# Side-chain recognition between a minibinder and an insect glutathione transferase

An arginine marked the site on this glutathione transferase from Neoptera, pairing with acidic binder side chains beside a broad hydrophobic surface. The binder was a 65-residue minibinder with two helices. All structures were computed, and the effect of each edit was inferred from those predictions rather than measured.

Target sequence: MDFYHLPLSAPCQSVRLVAKALGLHLNLKELDLLNGEHLKPEFLKINPQHTIPTLVDNDFVLWESRAILTYLCEKYGKNDGLYPKDPKKRALVNQRLYFDMGTLYQRFSQAFYPVMMEGKELAADN

Starting binder: SPHHYLTIADTVEYNLSMHFGGMMIRMFDPDGEDFTEEDYLELLDEEIDKFIKEMAEENGQDPQF

The binder's first helix ran past that arginine, Arg96, while its second lay against target Leu8, Leu17 and Lys20. Each round edited the parent sequence, meaning the best binder up to that point.

## Round 1: I48F

After I48F, the predicted affinity for the target was much higher. In the second helix, phenylalanine lay against target Leu17 as isoleucine had, perhaps filling the space better. Elsewhere, binder Gln61 gained a hydrogen bond to target Asn79, and binder Phe65 met target Ala21. The edit was kept.

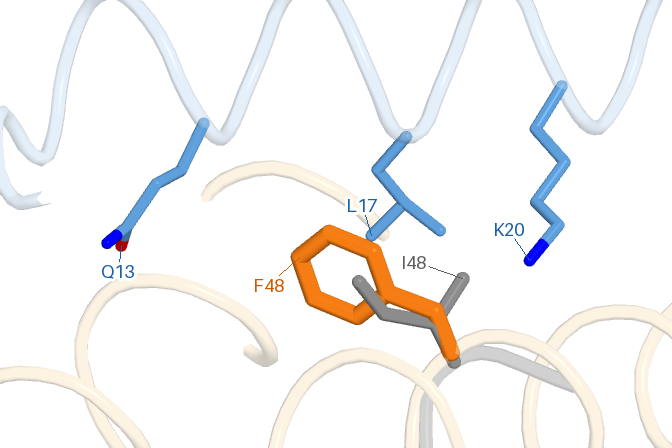
I48F, with the old side chain gray, the new one orange, and target Gln13, Leu17 and Lys20 blue. The close-ups each come from a single predicted structure, whose polar contacts are dashed; the discussion ignores those that don't recur across predictions.

## Round 2: I52E

Given I52E, the variant was expected to bind far less well than the parent sequence. This second-helix isoleucine had covered target Leu17, Lys20 and Ala21. Glutamate touched only the lysine, without a salt bridge, so it probably gave up hydrophobic packing for little return. It was dropped.

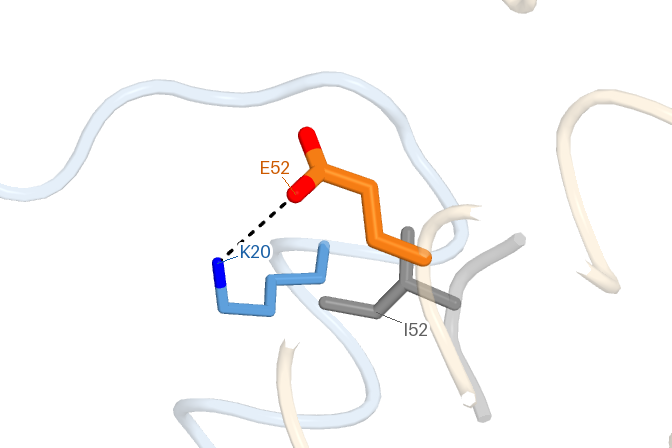
I52E near target Lys20, with the old binder laid onto the new pose.

## Round 3: H19M

With H19M, interaction with the target was predicted to be disfavoured. In the first helix, methionine kept histidine's contact with target Ala10 and added Tyr105 and Phe108. However, binder Asn15 lost its hydrogen bond to the Ala10 backbone, and binder Phe20 left target Leu104 and Tyr105. These losses may have outweighed the new packing, and histidine stayed.

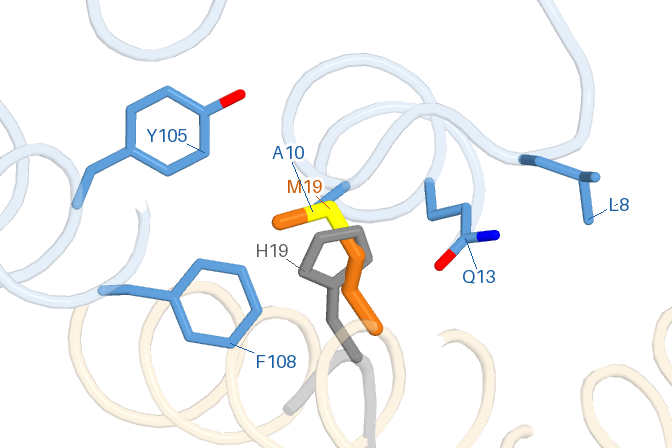
H19M with target Ala10, Tyr105 and Phe108.

## Round 4: M27W

The binder bearing M27W was predicted to stick about as well as the parent sequence. Late in the first helix, methionine had touched target Phe112 and Val115. Tryptophan kept Val115 and exchanged Phe112 for Met116, Gly119 and Lys120, while binder Phe20 and Met23 lost some packing. The trade appeared even and was not adopted.

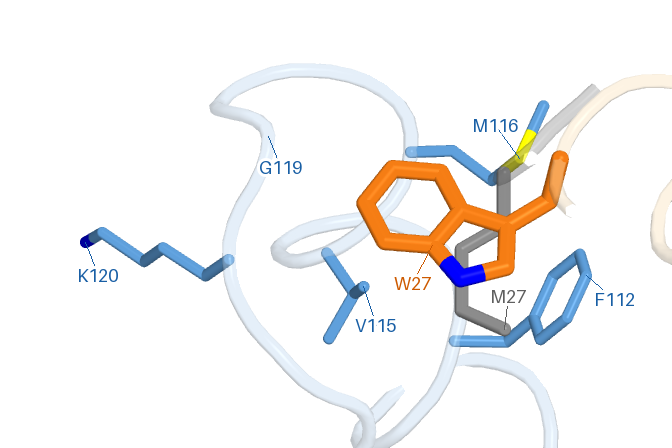
M27W with target Phe112, Val115, Met116, Gly119 and Lys120.

## Round 5: Q64N

The Q64N change helped predicted binding. In the binder's tail, the shorter amide kept a hydrogen bond to target Lys78 and rested against that residue instead of Leu22 and Gly23. Binder Tyr14, Asn15 and Leu44 gained contact with target Leu17, while binder Ile52 lost its target packing, so the benefit may have come from a wider readjustment. The edit was carried forward.

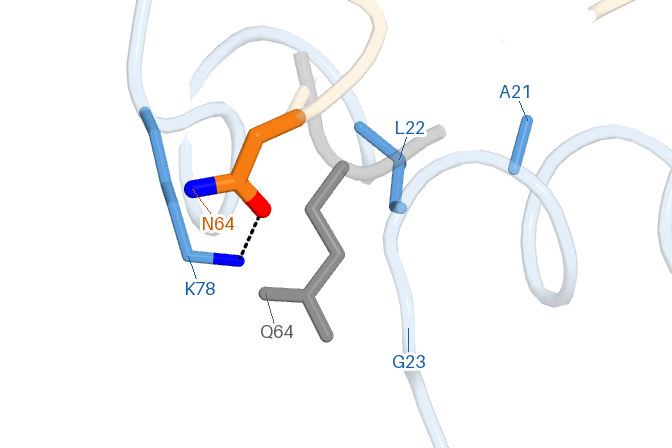
Q64N with target Ala21, Leu22, Gly23 and Lys78.

## Round 6: D49W

In the D49W variant, the binder's modelled hold was much weaker. The second-helix aspartate had formed a salt bridge with target Lys20, whereas tryptophan merely leaned on it. Losing the charge pair was the likely cost, and aspartate was retained.

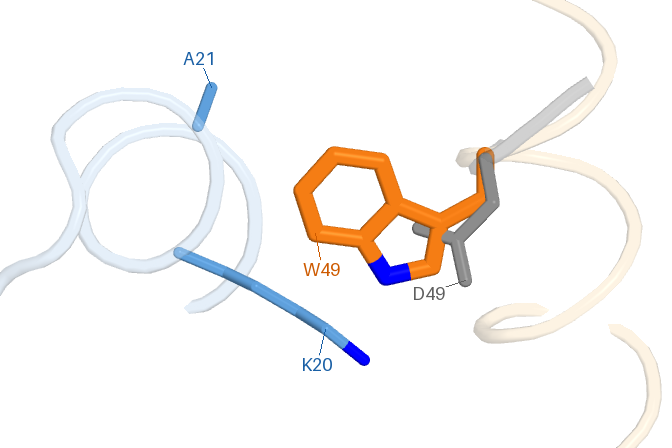
D49W with target Lys20 and Ala21.

## Round 7: T11I

After T11I, the computed affinity was higher. Threonine in the first helix had faced target Leu17 and Val18, and isoleucine reached Leu82 as well. A fully nonpolar side chain plausibly suited this patch, although binder Asn15 lost a hydrogen bond to target Ser14 and binder Leu44 left Leu17. The edit joined the parent sequence.

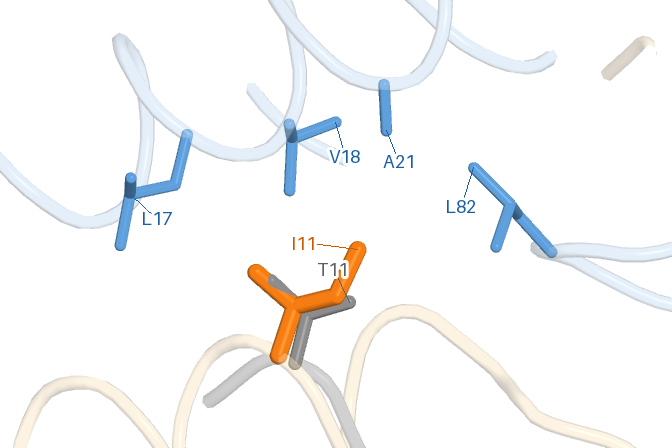
T11I with target Leu17, Val18, Ala21 and Leu82.

## Round 8: Q61L

Given Q61L, binding was expected to fall short of that of the parent sequence. The loop glutamine had only grazed target Gly81, and leucine found no lasting contact. The cost may have been indirect, since binder Asn64 lost its hydrogen bond to target Lys78 and binder Phe48 left target Ala21. Glutamine stayed.

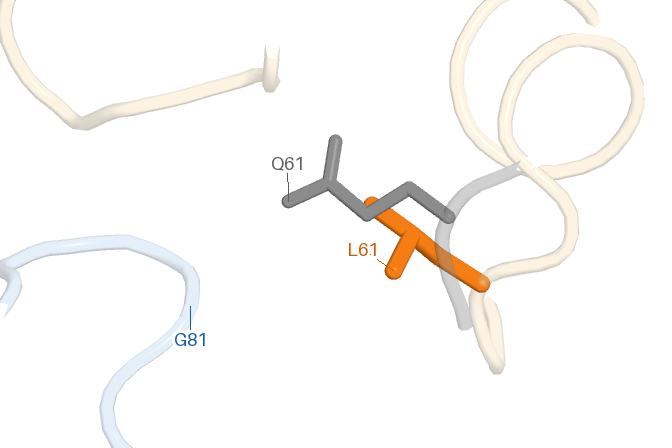
Q61L with target Gly81.

## Round 9: F65N

With F65N, the modelled interaction was disfavoured. The terminal phenylalanine had rested on target Ala21 and Leu82, its backbone hydrogen-bonded to that of Lys78. Asparagine held none of these, and binder Asn64 also lost its bond to Lys78. The ring probably helped secure the tail, and it was retained.

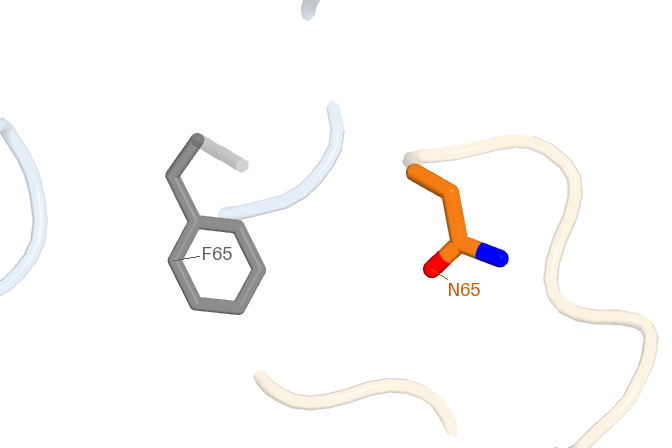
F65N, with the old binder laid onto the new pose and no target residue near enough to draw.

## Round 10: M27Y

The binder bearing M27Y was expected to stick about as well as the parent sequence. Tyrosine touched target Met116 in place of Phe112 and Val115, and binder Phe20 left target Leu104. As with tryptophan, one nonpolar contact seemed able to replace another. Methionine remained.

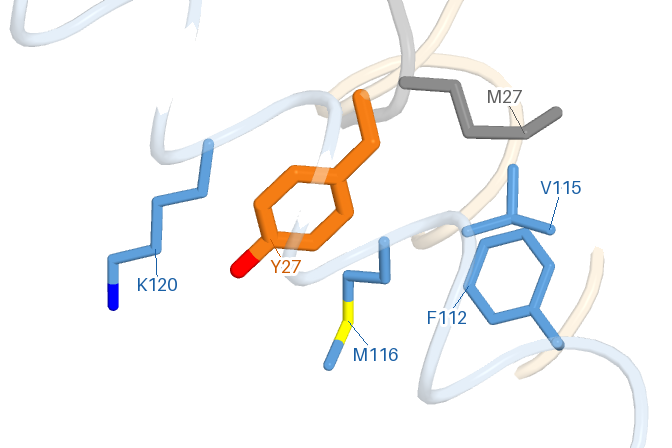
M27Y with target Phe112, Val115, Met116 and Lys120.

## Round 11: H4S

The H4S change was roughly neutral for predicted binding. Histidine in the binder's opening loop had only brushed target Arg96, and serine made no persistent contact, so little seemed at stake. The edit was not kept.

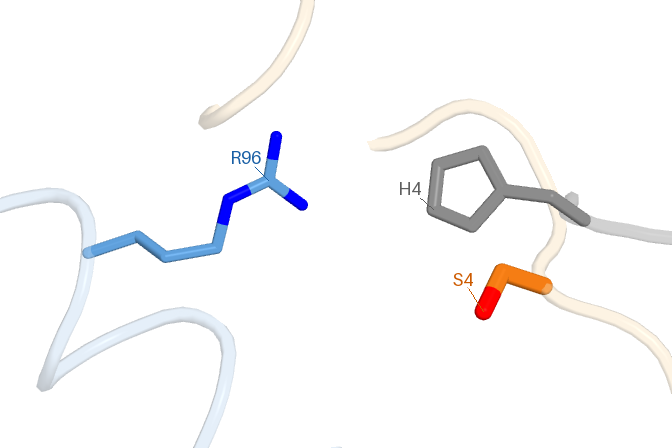
H4S with target Arg96.

## Round 12: L44T

In the L44T variant, the computed hold on the target was much weaker. Leucine had reached target Gln13 from the second helix, while the shorter threonine had no stable partner. Binder Tyr40 picked up Gln13, but packing was lost at target Leu17, Ala21 and Leu104. Threonine's poorer fit in helices may have contributed, and the edit was dropped.

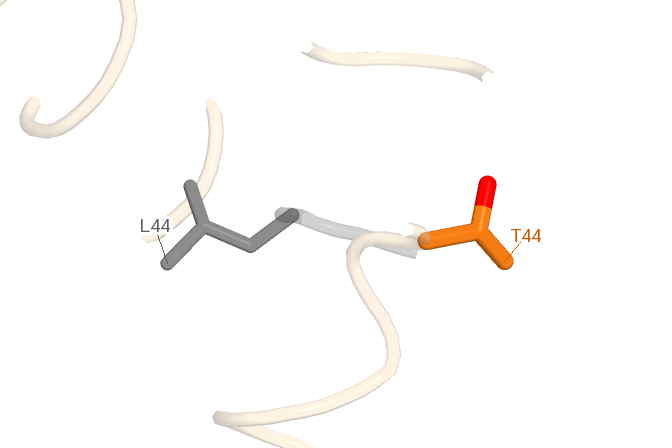
L44T, with the old binder laid onto the new pose and no target residue near enough to draw.

## Round 13: E37Y

After E37Y, the predicted affinity was much lower. Both side chains lay against target Leu8 from the second helix, and binder Leu44 even regained target Leu17. The contacts did not explain the result. Glutamate stayed.

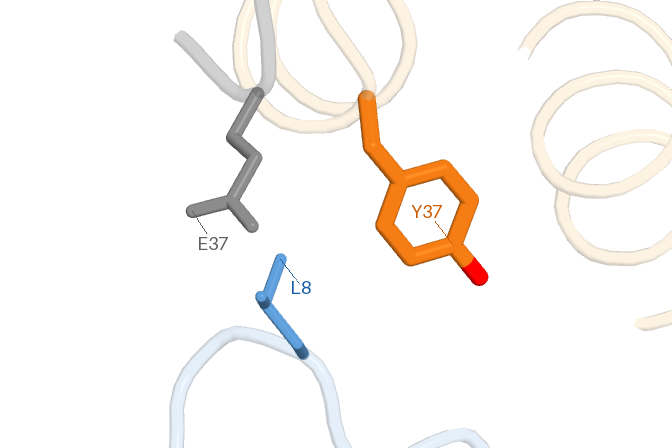
E37Y near target Leu8, with the old binder laid onto the new pose.

## Round 14: L6E

Given L6E, the variant was expected to fall far short of the parent sequence in binding. Both side chains only skimmed target Gly81 and Leu82 from the opening loop, leaving no clear local explanation. Despite some new packing elsewhere, binder Asp45 lost its salt bridge to target Lys20 and binder Asn64 its hydrogen bond to target Lys78, suggesting an indirect effect. Leucine was retained.

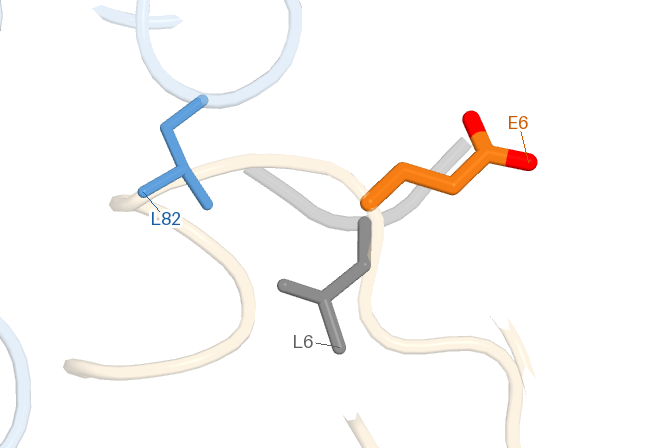
L6E with target Leu82.

## Round 15: T7P

With T7P, the computed interaction was strongly disfavoured. Just before the first helix, threonine had touched target Leu82, Pro84 and Val93, of which proline kept only Val93. Binder Leu6 gained a backbone hydrogen bond to target Gly81, but binder Ile8 left Val93 and the tail's Asn64 lost its bond to target Lys78. Proline's rigid ring may have reshaped the loop. It was discarded.

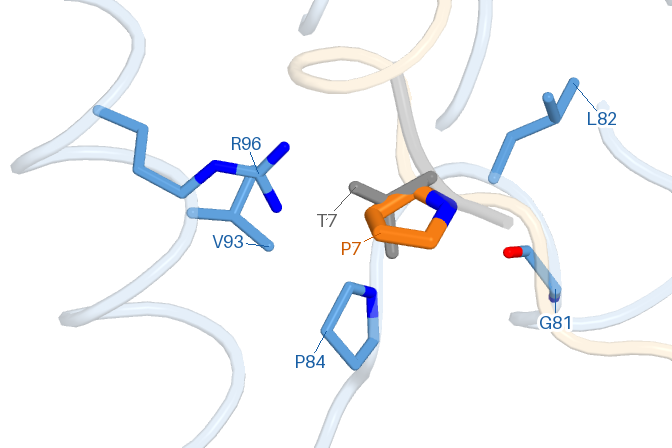
T7P with target Gly81, Leu82, Pro84, Val93 and Arg96.

## Round 16: F48W

The binder bearing F48W was predicted to stick far worse than the parent sequence. Tryptophan kept target Leu17 and Lys20 but exchanged Ala21 for Gln13 and Arg16. Binder Ile52 regained some packing, while binder Thr7, Asn15 and Phe20 each lost some. If phenylalanine filled this space better than isoleucine, tryptophan probably overfilled it. Phenylalanine stayed.

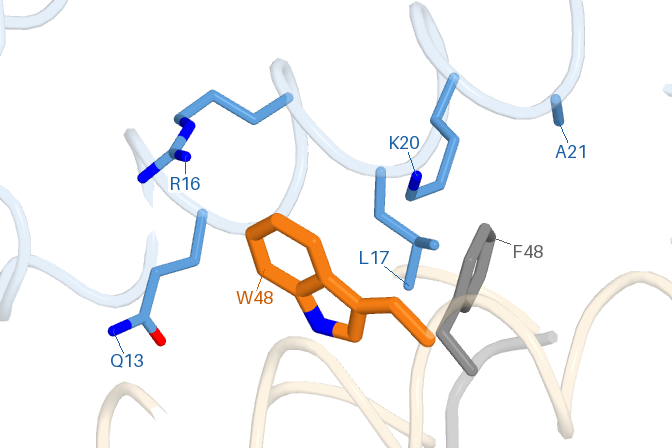
F48W with target Gln13, Arg16, Leu17, Lys20 and Ala21.

## The design with I48F, Q64N and T11I

The best variant carried these three edits and was predicted to bind far better than the start, with a confidently modelled interface.

Final binder: SPHHYLTIADIVEYNLSMHFGGMMIRMFDPDGEDFTEEDYLELLDEEFDKFIKEMAEENGQDPNF

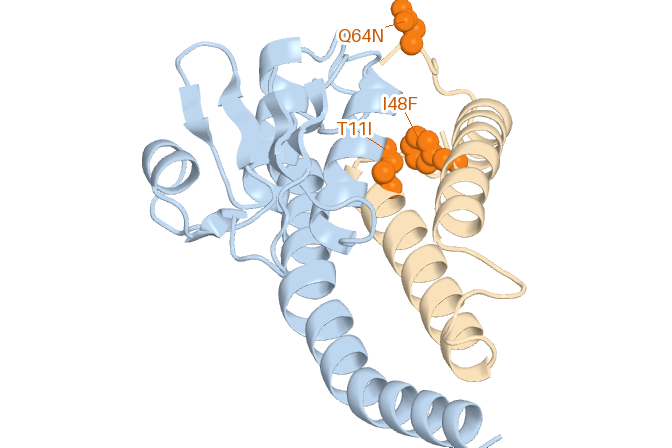
The final complex, with the target pale blue, the binder pale orange and the side chains that differ from the start as orange spheres.

The predictions favoured a largely nonpolar face on the first helix. Binder Ile8 and Ile11 met target Val18 and Leu82, and binder Val12, Leu16 and Phe20 followed the target helix from Leu97 to Phe108. Acidic residues flanked this face, with binder Asp10 and Glu13 at target Arg96, and binder Asp45 and Asp49 at target Lys20.

Among the binder positions edited, the predictions preferred isoleucine at 11, a ring no larger than phenylalanine at 48, leucine at 44, a negative charge at 49, and a tail ending in Asn64 and Phe65. Positions 4 and 27 tolerated the alternatives tried. The predictions argued against glutamate at 6 or 52, proline at 7, and the more hydrophobic replacements tried for binder His19, Glu37 and Gln61, even where these added contacts.